# Designing a minibinder against an Aeromicrobium glyoxalase

The target was a glyoxalase from Aeromicrobium.

Target sequence: MTVEEGADQRPWLDHIGFAVPDIGPAAELVMSALGGEFQRGGDNHDYGFRTAQFHLRGEVKLELLQPVDPGSDLQRFLDERGPGVHHVTFLTDDVVGLERDLTSCGYRTTGTKLDDPNWRETYLGPSQGLGTVLQFADTVLDWHTPWPGIELADVMAGALTWDGARLRR

Starting binder: SEDDAEIQAELDEYLEMVDDGDFNLDDARRAFEEFKDELDERDRRFFKKALRRYDEGGSNSSEDFAFWARSALNLVLRDLRRR

Computed backbone of the complex, before any changes:
């Protein structure tokens, strides 16, 4: 496999996701001490959690995840393990190719979803040697600039909802 | 500048088409060819990748396409403001 002109085909670290009981105090730490700039966030009703992403220096993001459904897997994570790293996300130009490379090396992928042209993804579970969930994705959306017209306060009020990779009021 | 104002007016027209539901893949290809030199390298690659993916006919809805289109046109605006 040859490297195409003008492209580095290696995946890159997009964000580290932390499970927290409450985004509010956690966001104050991120913004005040770590220089985080709010990027986007909202409620994921399919999985019962609320997210907020913050851009840190060096094009890395930190994501905070708070349960909003007491029955959610995220609430179970908090009950069993307390706050902590929930997942790490890498972006790539071609997640289908990456998934194929992972399986050819003997890793078992899970949660593969390829039907949303704006966001395609696959995962490695914690047992695959790194001890946390690794998310791999590709996107055709601008994932590196703040979402226009929203603020962290909107997220904290529950005013925003994820619909796939789209954020809507 | 005069060129920037003309580019802005054309982008505003395309964004209106997106909001009205009148922006299709051929429009996106035209916009790319018209504005590709205004995009920085990273943004140009994202726009081009998206055109290829939508051209290949994957599962998509008009809402997914419109959402992408608005994002892509705003990348042109952002890159225009940065130079």
């Amino acid at each position: 496999m040859t490297v195409e002109e003008g492209a580095d085909q290696r995946p890159w670290l997009d964000h580290i996701g932390f499970a927290v009981p409450d985004i509010g105090p956690a966001a104050e730490l991120v913004m005040s001490a770590l220089g985080g700039e709010f990027q986007r966030g909202g409620d994921n009703h399919d999985y019962g959690f609320r997210t907020a992403q913050f851009h840190l220096r060096g094009e890395v993001k930190l994501e905070l995840l708070q349960p909003v459904d007491p029955g959610s897997d995220l609430q179970r994570f908090l009950d069993e393990r307390g706050p902590g790293v929930h997942h790490v996300t890498f972006l790539t130009d071609d997640v289908v190719g990456l998934e194929r490379d992972l399986t050819s090396c003997g890793y078992r992928t899970t949660g593969t979803k390829l039907d949303d042209p704006n966001w395609r993804e696959t995962y490695l579970g914690p047992s695959q040697g790194l001890g946390t969930v690794l998310q791999f994705a590709d996107t055709v959306l601008d994932w590196h600039t703040p979402w226009p017209g929203i603020e962290l306060a909107d997220v904290m009020a529950g005013a925003l909802t994820w619909d796939g990779a789209r954020l809507r009021r | 500048s005069e060129d920037d104002a003309e580019i802005q007016a054309e982008l505003d027209e395309y964004l209106e088409m997106v909001d009205d539901g009148d922006f299709n893949l051929d429009d996106a290809r035209r916009a790319f060819e018209e504005f590709k030199d205004e995009l920085d390298e990273r943004d140009r690659r994202f726009f081009k990748k998206a055109l290829r993916r939508y051209d290949e006919g994957g599962s998509n809805s008009s809402e997914d396409f419109a959402f992408w289109a608005r994002s892509a046109l705003n990348l042109v605006l952002r890159d225009l403001r940065r130079r």

All structures and binding effects described here were predicted by computation, not measured in a laboratory.

## Binder helices 3 and 4

The first mutant combined R42I in helix 3 with F67K in helix 4, and predicted affinity fell. Neither it nor the starting design had a reliable binding pose, so contacts could not explain the result.

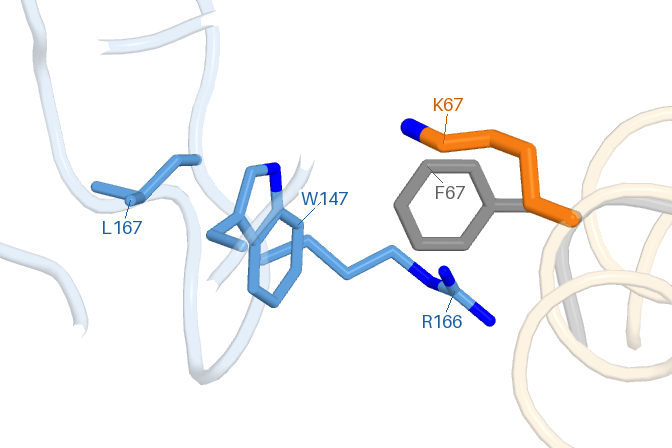
F67K near target Trp147, Arg166 and Leu167, with the old binder laid onto the new pose (old side chain gray, new one orange, target residues blue). In every panel, a dashed line is a polar contact in that particular model; some don't hold up in repeat predictions, and the text doesn't count them.

W68I, in helix 4, lowered predicted affinity. It replaced a broad aromatic ring with a smaller branched side chain, but the binder's placement remained uncertain.

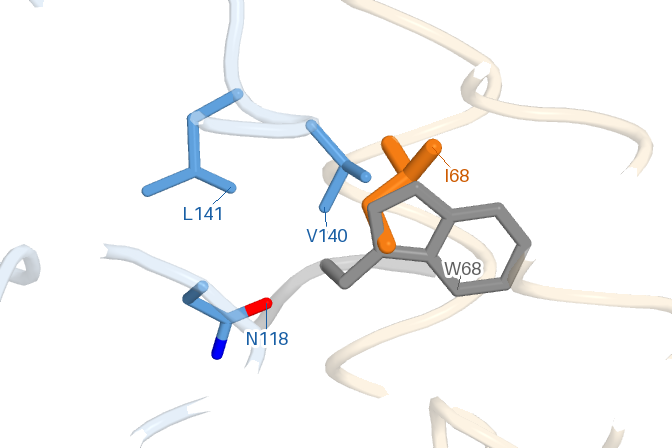
W68I with target Asn118, Val140 and Leu141.

With K49L in helix 3 and F67R, predicted affinity fell too. One positive charge was removed and another added, again without a trustworthy pose. The starting design remained the current lead.

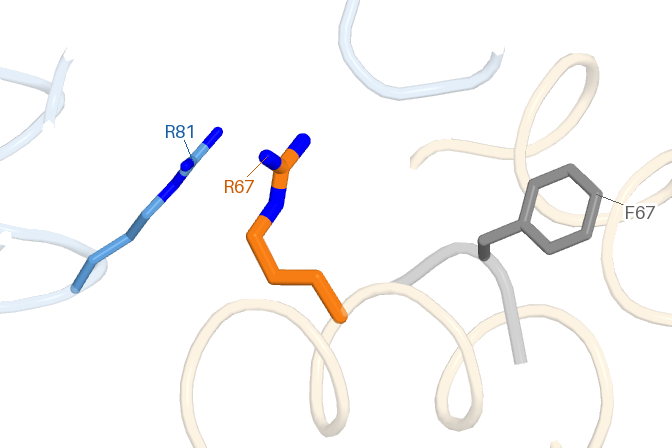
F67R near target Arg81, with the old binder laid onto the new pose.

## The loop and the middle of helix 4

Pairing N60A in the loop with S71N in helix 4 raised predicted affinity, and this mutant became the current lead. A well-defined pose emerged. Binder Ala60 rested against target Pro117, while binder Asn71 packed against target Leu141 and Asp142 and hydrogen-bonded to the Asp142 backbone. Either mutation, or both, could have been responsible.

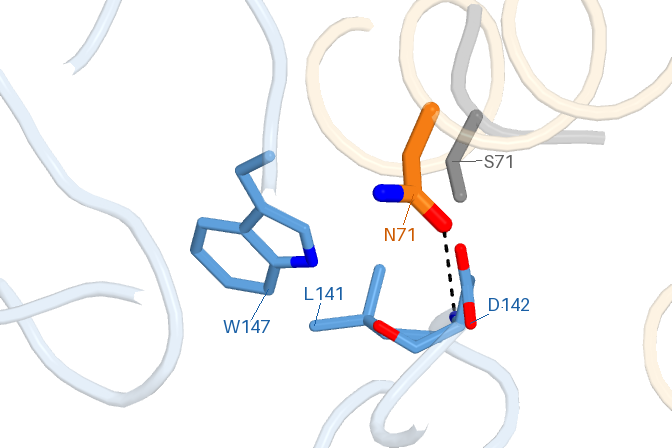
S71N with target Leu141, Asp142 and Trp147.

N71I brought a steep fall in predicted affinity, and the pose became unreliable. Isoleucine is close to asparagine in size, but its side chain cannot hydrogen-bond. The link to the target's Asp142 backbone therefore probably helped anchor the binder.

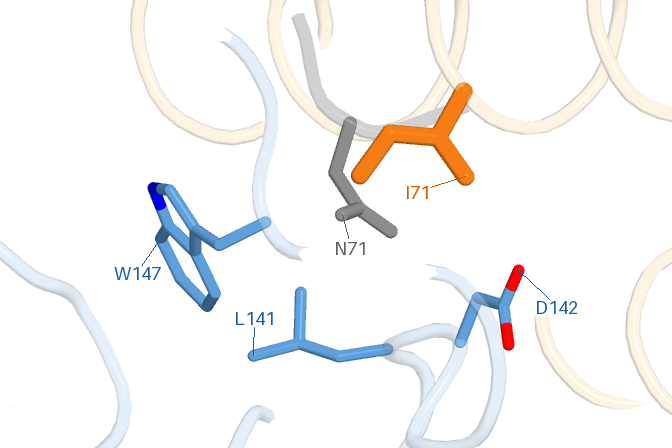
N71I with target Leu141, Asp142 and Trp147.

## The charged residues of helix 3

Predicted affinity fell when R42L was combined with K49R. Binder Arg42 had formed a salt bridge with target Glu59 and leaned on His144, whereas leucine made no lasting contact. Binder Arg49 kept lysine's hydrogen bond to the target's Asp93 backbone and added a salt bridge to Asp93 and a bond to the Thr139 backbone, but gave up packing on Val140.

Elsewhere, binder Arg78 gained a salt bridge to target Asp142, and binder Asp43 lost its hydrogen bond to target His144. The losses around Glu59 and His144 may have outweighed the gains, though the two mutations were not separated.

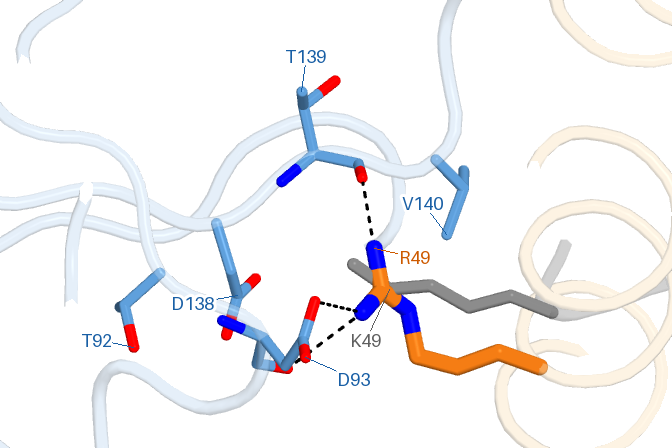
K49R with target Thr92, Asp93, Asp138, Thr139 and Val140.

## Helix 4 and its surroundings

N74Q raised predicted affinity and was carried into the current lead. Both amides packed against target Pro148. Glutamine's extra methylene may have fitted the proline ring better, but no new contact accounted for the gain.

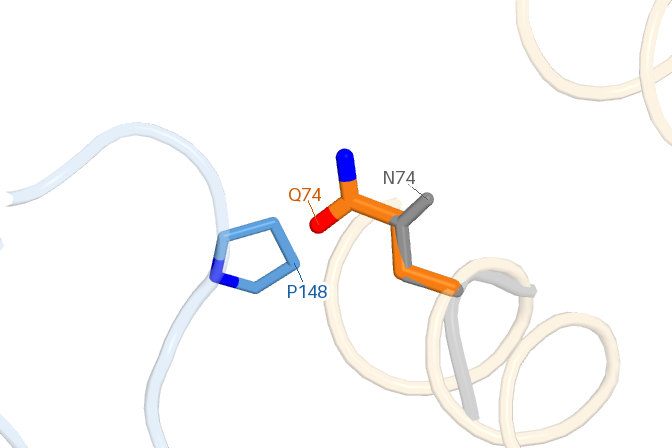
N74Q beside target Pro148.

For F67N, predicted affinity dropped sharply, and no dependable pose remained. Binder Phe67 had lain against target Leu141, Trp147, Arg166 and Leu167. A small polar amide was presumably a poor substitute for a ring covering this largely hydrophobic patch.

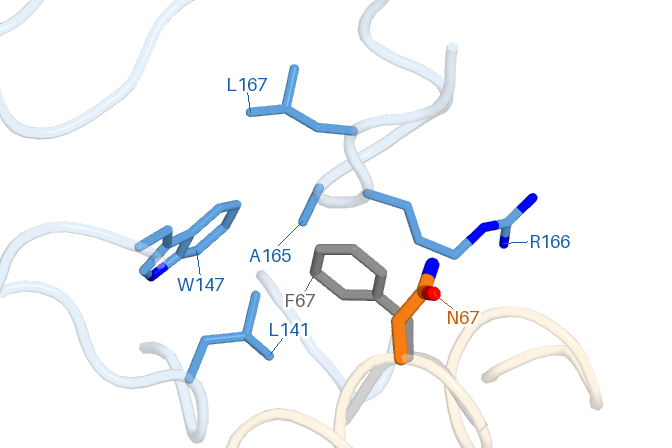
F67N with target Leu141, Trp147, Ala165, Arg166 and Leu167, the mutant laid onto the earlier design's pose.

L75F lowered predicted affinity. Binder residue 75 packed against target Asp142 both before and after, so the larger ring found no new partner. Its rigid bulk may have been awkward beside this acidic loop residue.

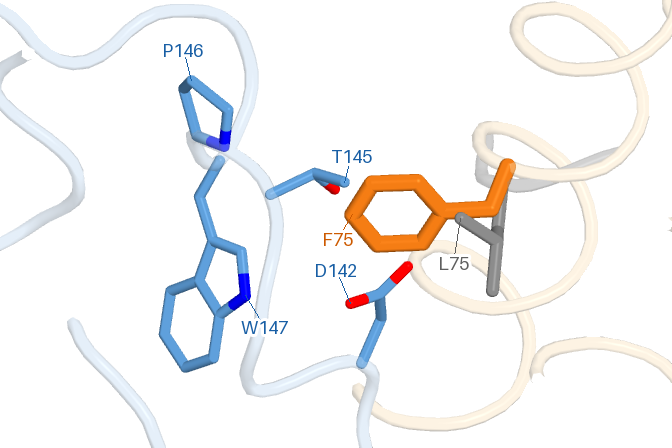
L75F with target Asp142, Thr145, Pro146 and Trp147.

Together, K49Y and F67D caused a large fall in predicted affinity and left the pose unresolved. Binder Lys49 had packed on target Val140, and binder Phe67 on the patch around target Trp147. A carboxylate would be costly to bury in that patch, consistent with the asparagine result, but the tyrosine could also have contributed.

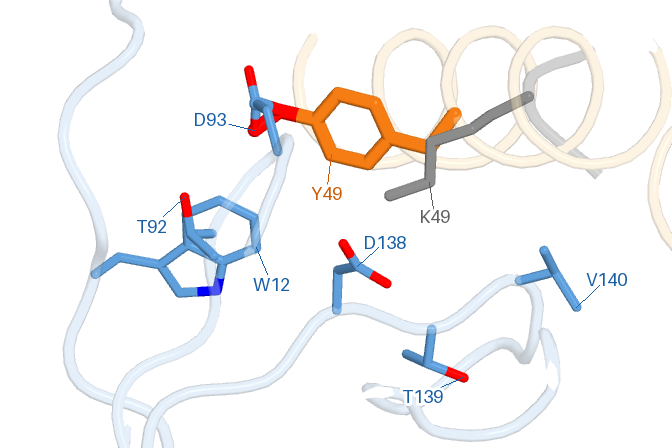
K49Y with target Trp12, Thr92, Asp93, Asp138, Thr139 and Val140.

Under L75Y, predicted affinity fell. Tyrosine still packed on target Asp142, but its hydroxyl gained no hydrogen bond, and binder Asp43 lost its bond to target His144. This result and the phenylalanine one suggested that aromatic rings fitted position 75 poorly.

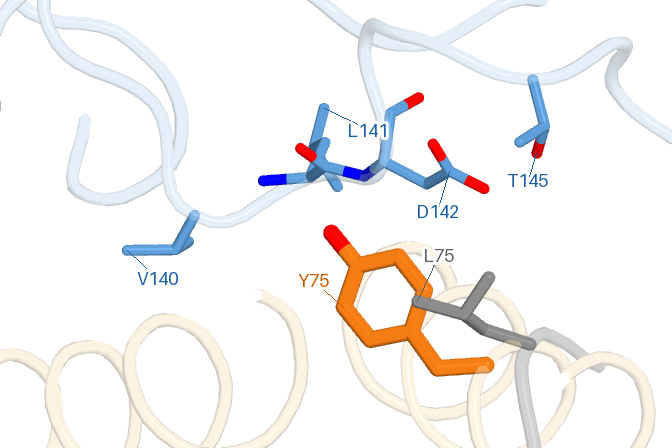
L75Y with target Val140, Leu141, Asp142 and Thr145.

The mutant carrying E63D and F67V showed a steep drop in predicted affinity, with no reliable pose. Binder Glu63 had only grazed target Arg166, whereas Phe67 had made broad contact. Losing the ring seemed the likelier cause, since valine is hydrophobic but has much less reach. Shortening residue 63 was not tested alone.

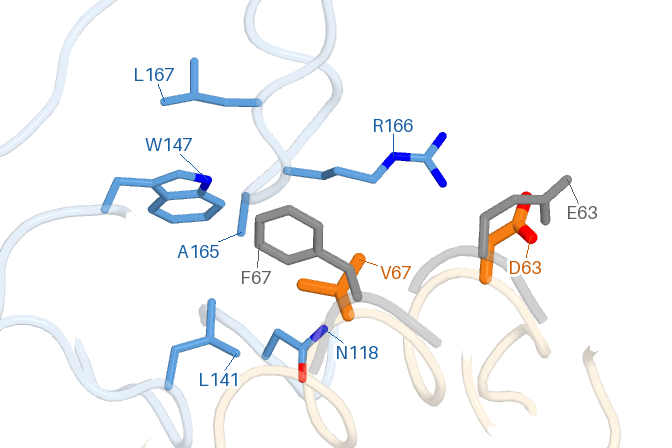
F67V and E63D with target Asn118, Leu141, Trp147, Ala165, Arg166 and Leu167.

## Helix 3, the loop and neighboring positions

Y54P in helix 3, with S61D in the loop, sent predicted affinity far down and left the binder without a clear pose. Binder Tyr54 had packed on target Pro117 and hydrogen-bonded to Asn118, while binder Ser61 had just brushed target Arg166. Proline removed the ring and hydroxyl and may have distorted the helix, although the new aspartate's effect could not be separated out.

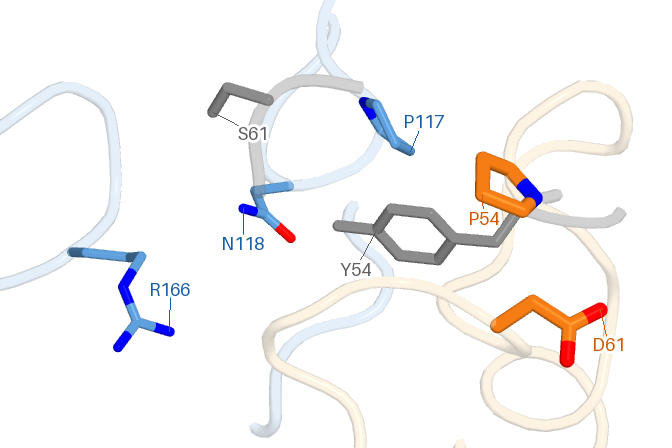
Y54P and S61D with target Pro117, Asn118 and Arg166.

Predicted affinity rose with A50G in helix 3 and L75M in helix 4, and both entered the current lead. Binder Ala50 had packed on target Val140, which glycine hardly reached. Binder Met75 kept leucine's contact with target Asp142. Flexible methionine may have adapted where rings could not, or glycine may have made room near Val140. The contacts did not settle the question.

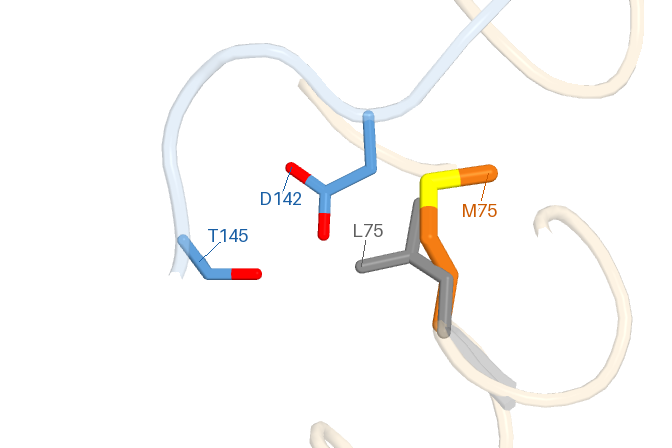
L75M with target Asp142 and Thr145.

F46L, in helix 3, raised predicted affinity and joined the current lead. Binder Phe46 had only skimmed target Trp12, Thr139, Val140 and Leu141, whereas leucine packed properly against Val140. Binder Lys49 meanwhile lost a salt bridge to target Asp93 and a hydrogen bond to the Thr139 backbone. One snug hydrophobic contact was apparently worth more than those polar links and several glancing touches.

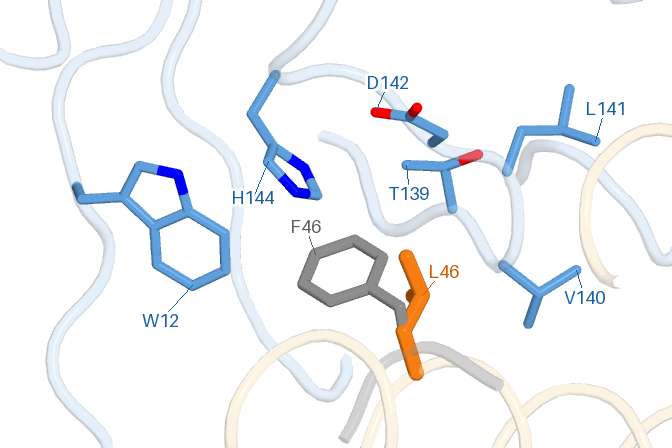
F46L with target Trp12, Thr139, Val140, Leu141, Asp142 and His144.

E63Q left predicted affinity essentially unchanged and was not kept. Like glutamate, binder Gln63 packed on target Arg166, and it added a hydrogen bond there. That bond may have offset the lost charge attraction.

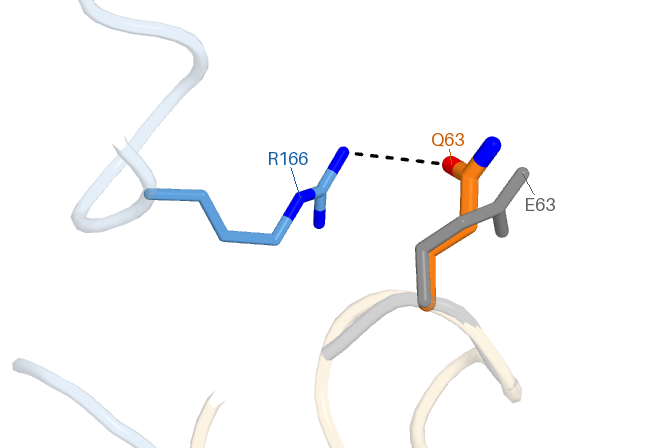
E63Q beside target Arg166.

## The whole interface

The best design carried F46L, A50G, N60A, S71N, N74Q and L75M. Its predicted affinity was far above that of the start, and its modelled pose was well defined.

Final binder: SEDDAEIQAELDEYLEMVDDGDFNLDDARRAFEEFKDELDERDRRLFKKGLRRYDEGGSASSEDFAFWARNALQMVLRDLRRR

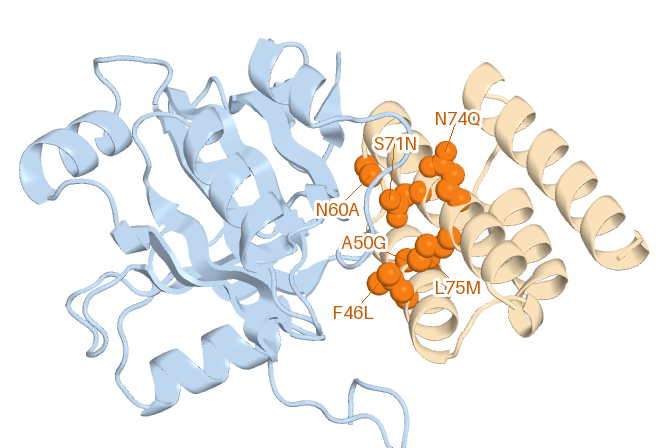
The final complex, with the target pale blue, the binder pale orange and side chains that differ from the start as orange spheres.

The predictions favored a hydrophobic center around target Val140, Leu141 and Trp147. On the binder, this meant an aromatic ring at 67, leucine rather than phenylalanine at 46, and Trp68, which packed on target Val140 and Leu141 and bonded to the Val140 backbone. Beside this center, the target's Asp142 backbone favored a hydrogen-bonding asparagine at binder position 71, and target Pro148 favored glutamine at 74.

Polar contacts surrounded the center. Binder Arg42 and Asp43 engaged the target's Glu59 and His144 region, Lys49 bonded to the target's Asp93 backbone, and Tyr54 met target Pro117 and Asn118. Binder Arg53, Asp64 and Arg78, none of them mutated, formed salt bridges with target Asp138, Arg166 and Asp142, respectively. Binder position 63 accepted glutamate or glutamine.

The predictions argued against small or charged side chains at binder position 67 and isoleucine at 71. Leucine at 42 and proline at 54 were also suspect, although each appeared only with a second mutation. At 75, they favored a nonaromatic side chain, leucine or methionine, over phenylalanine or tyrosine.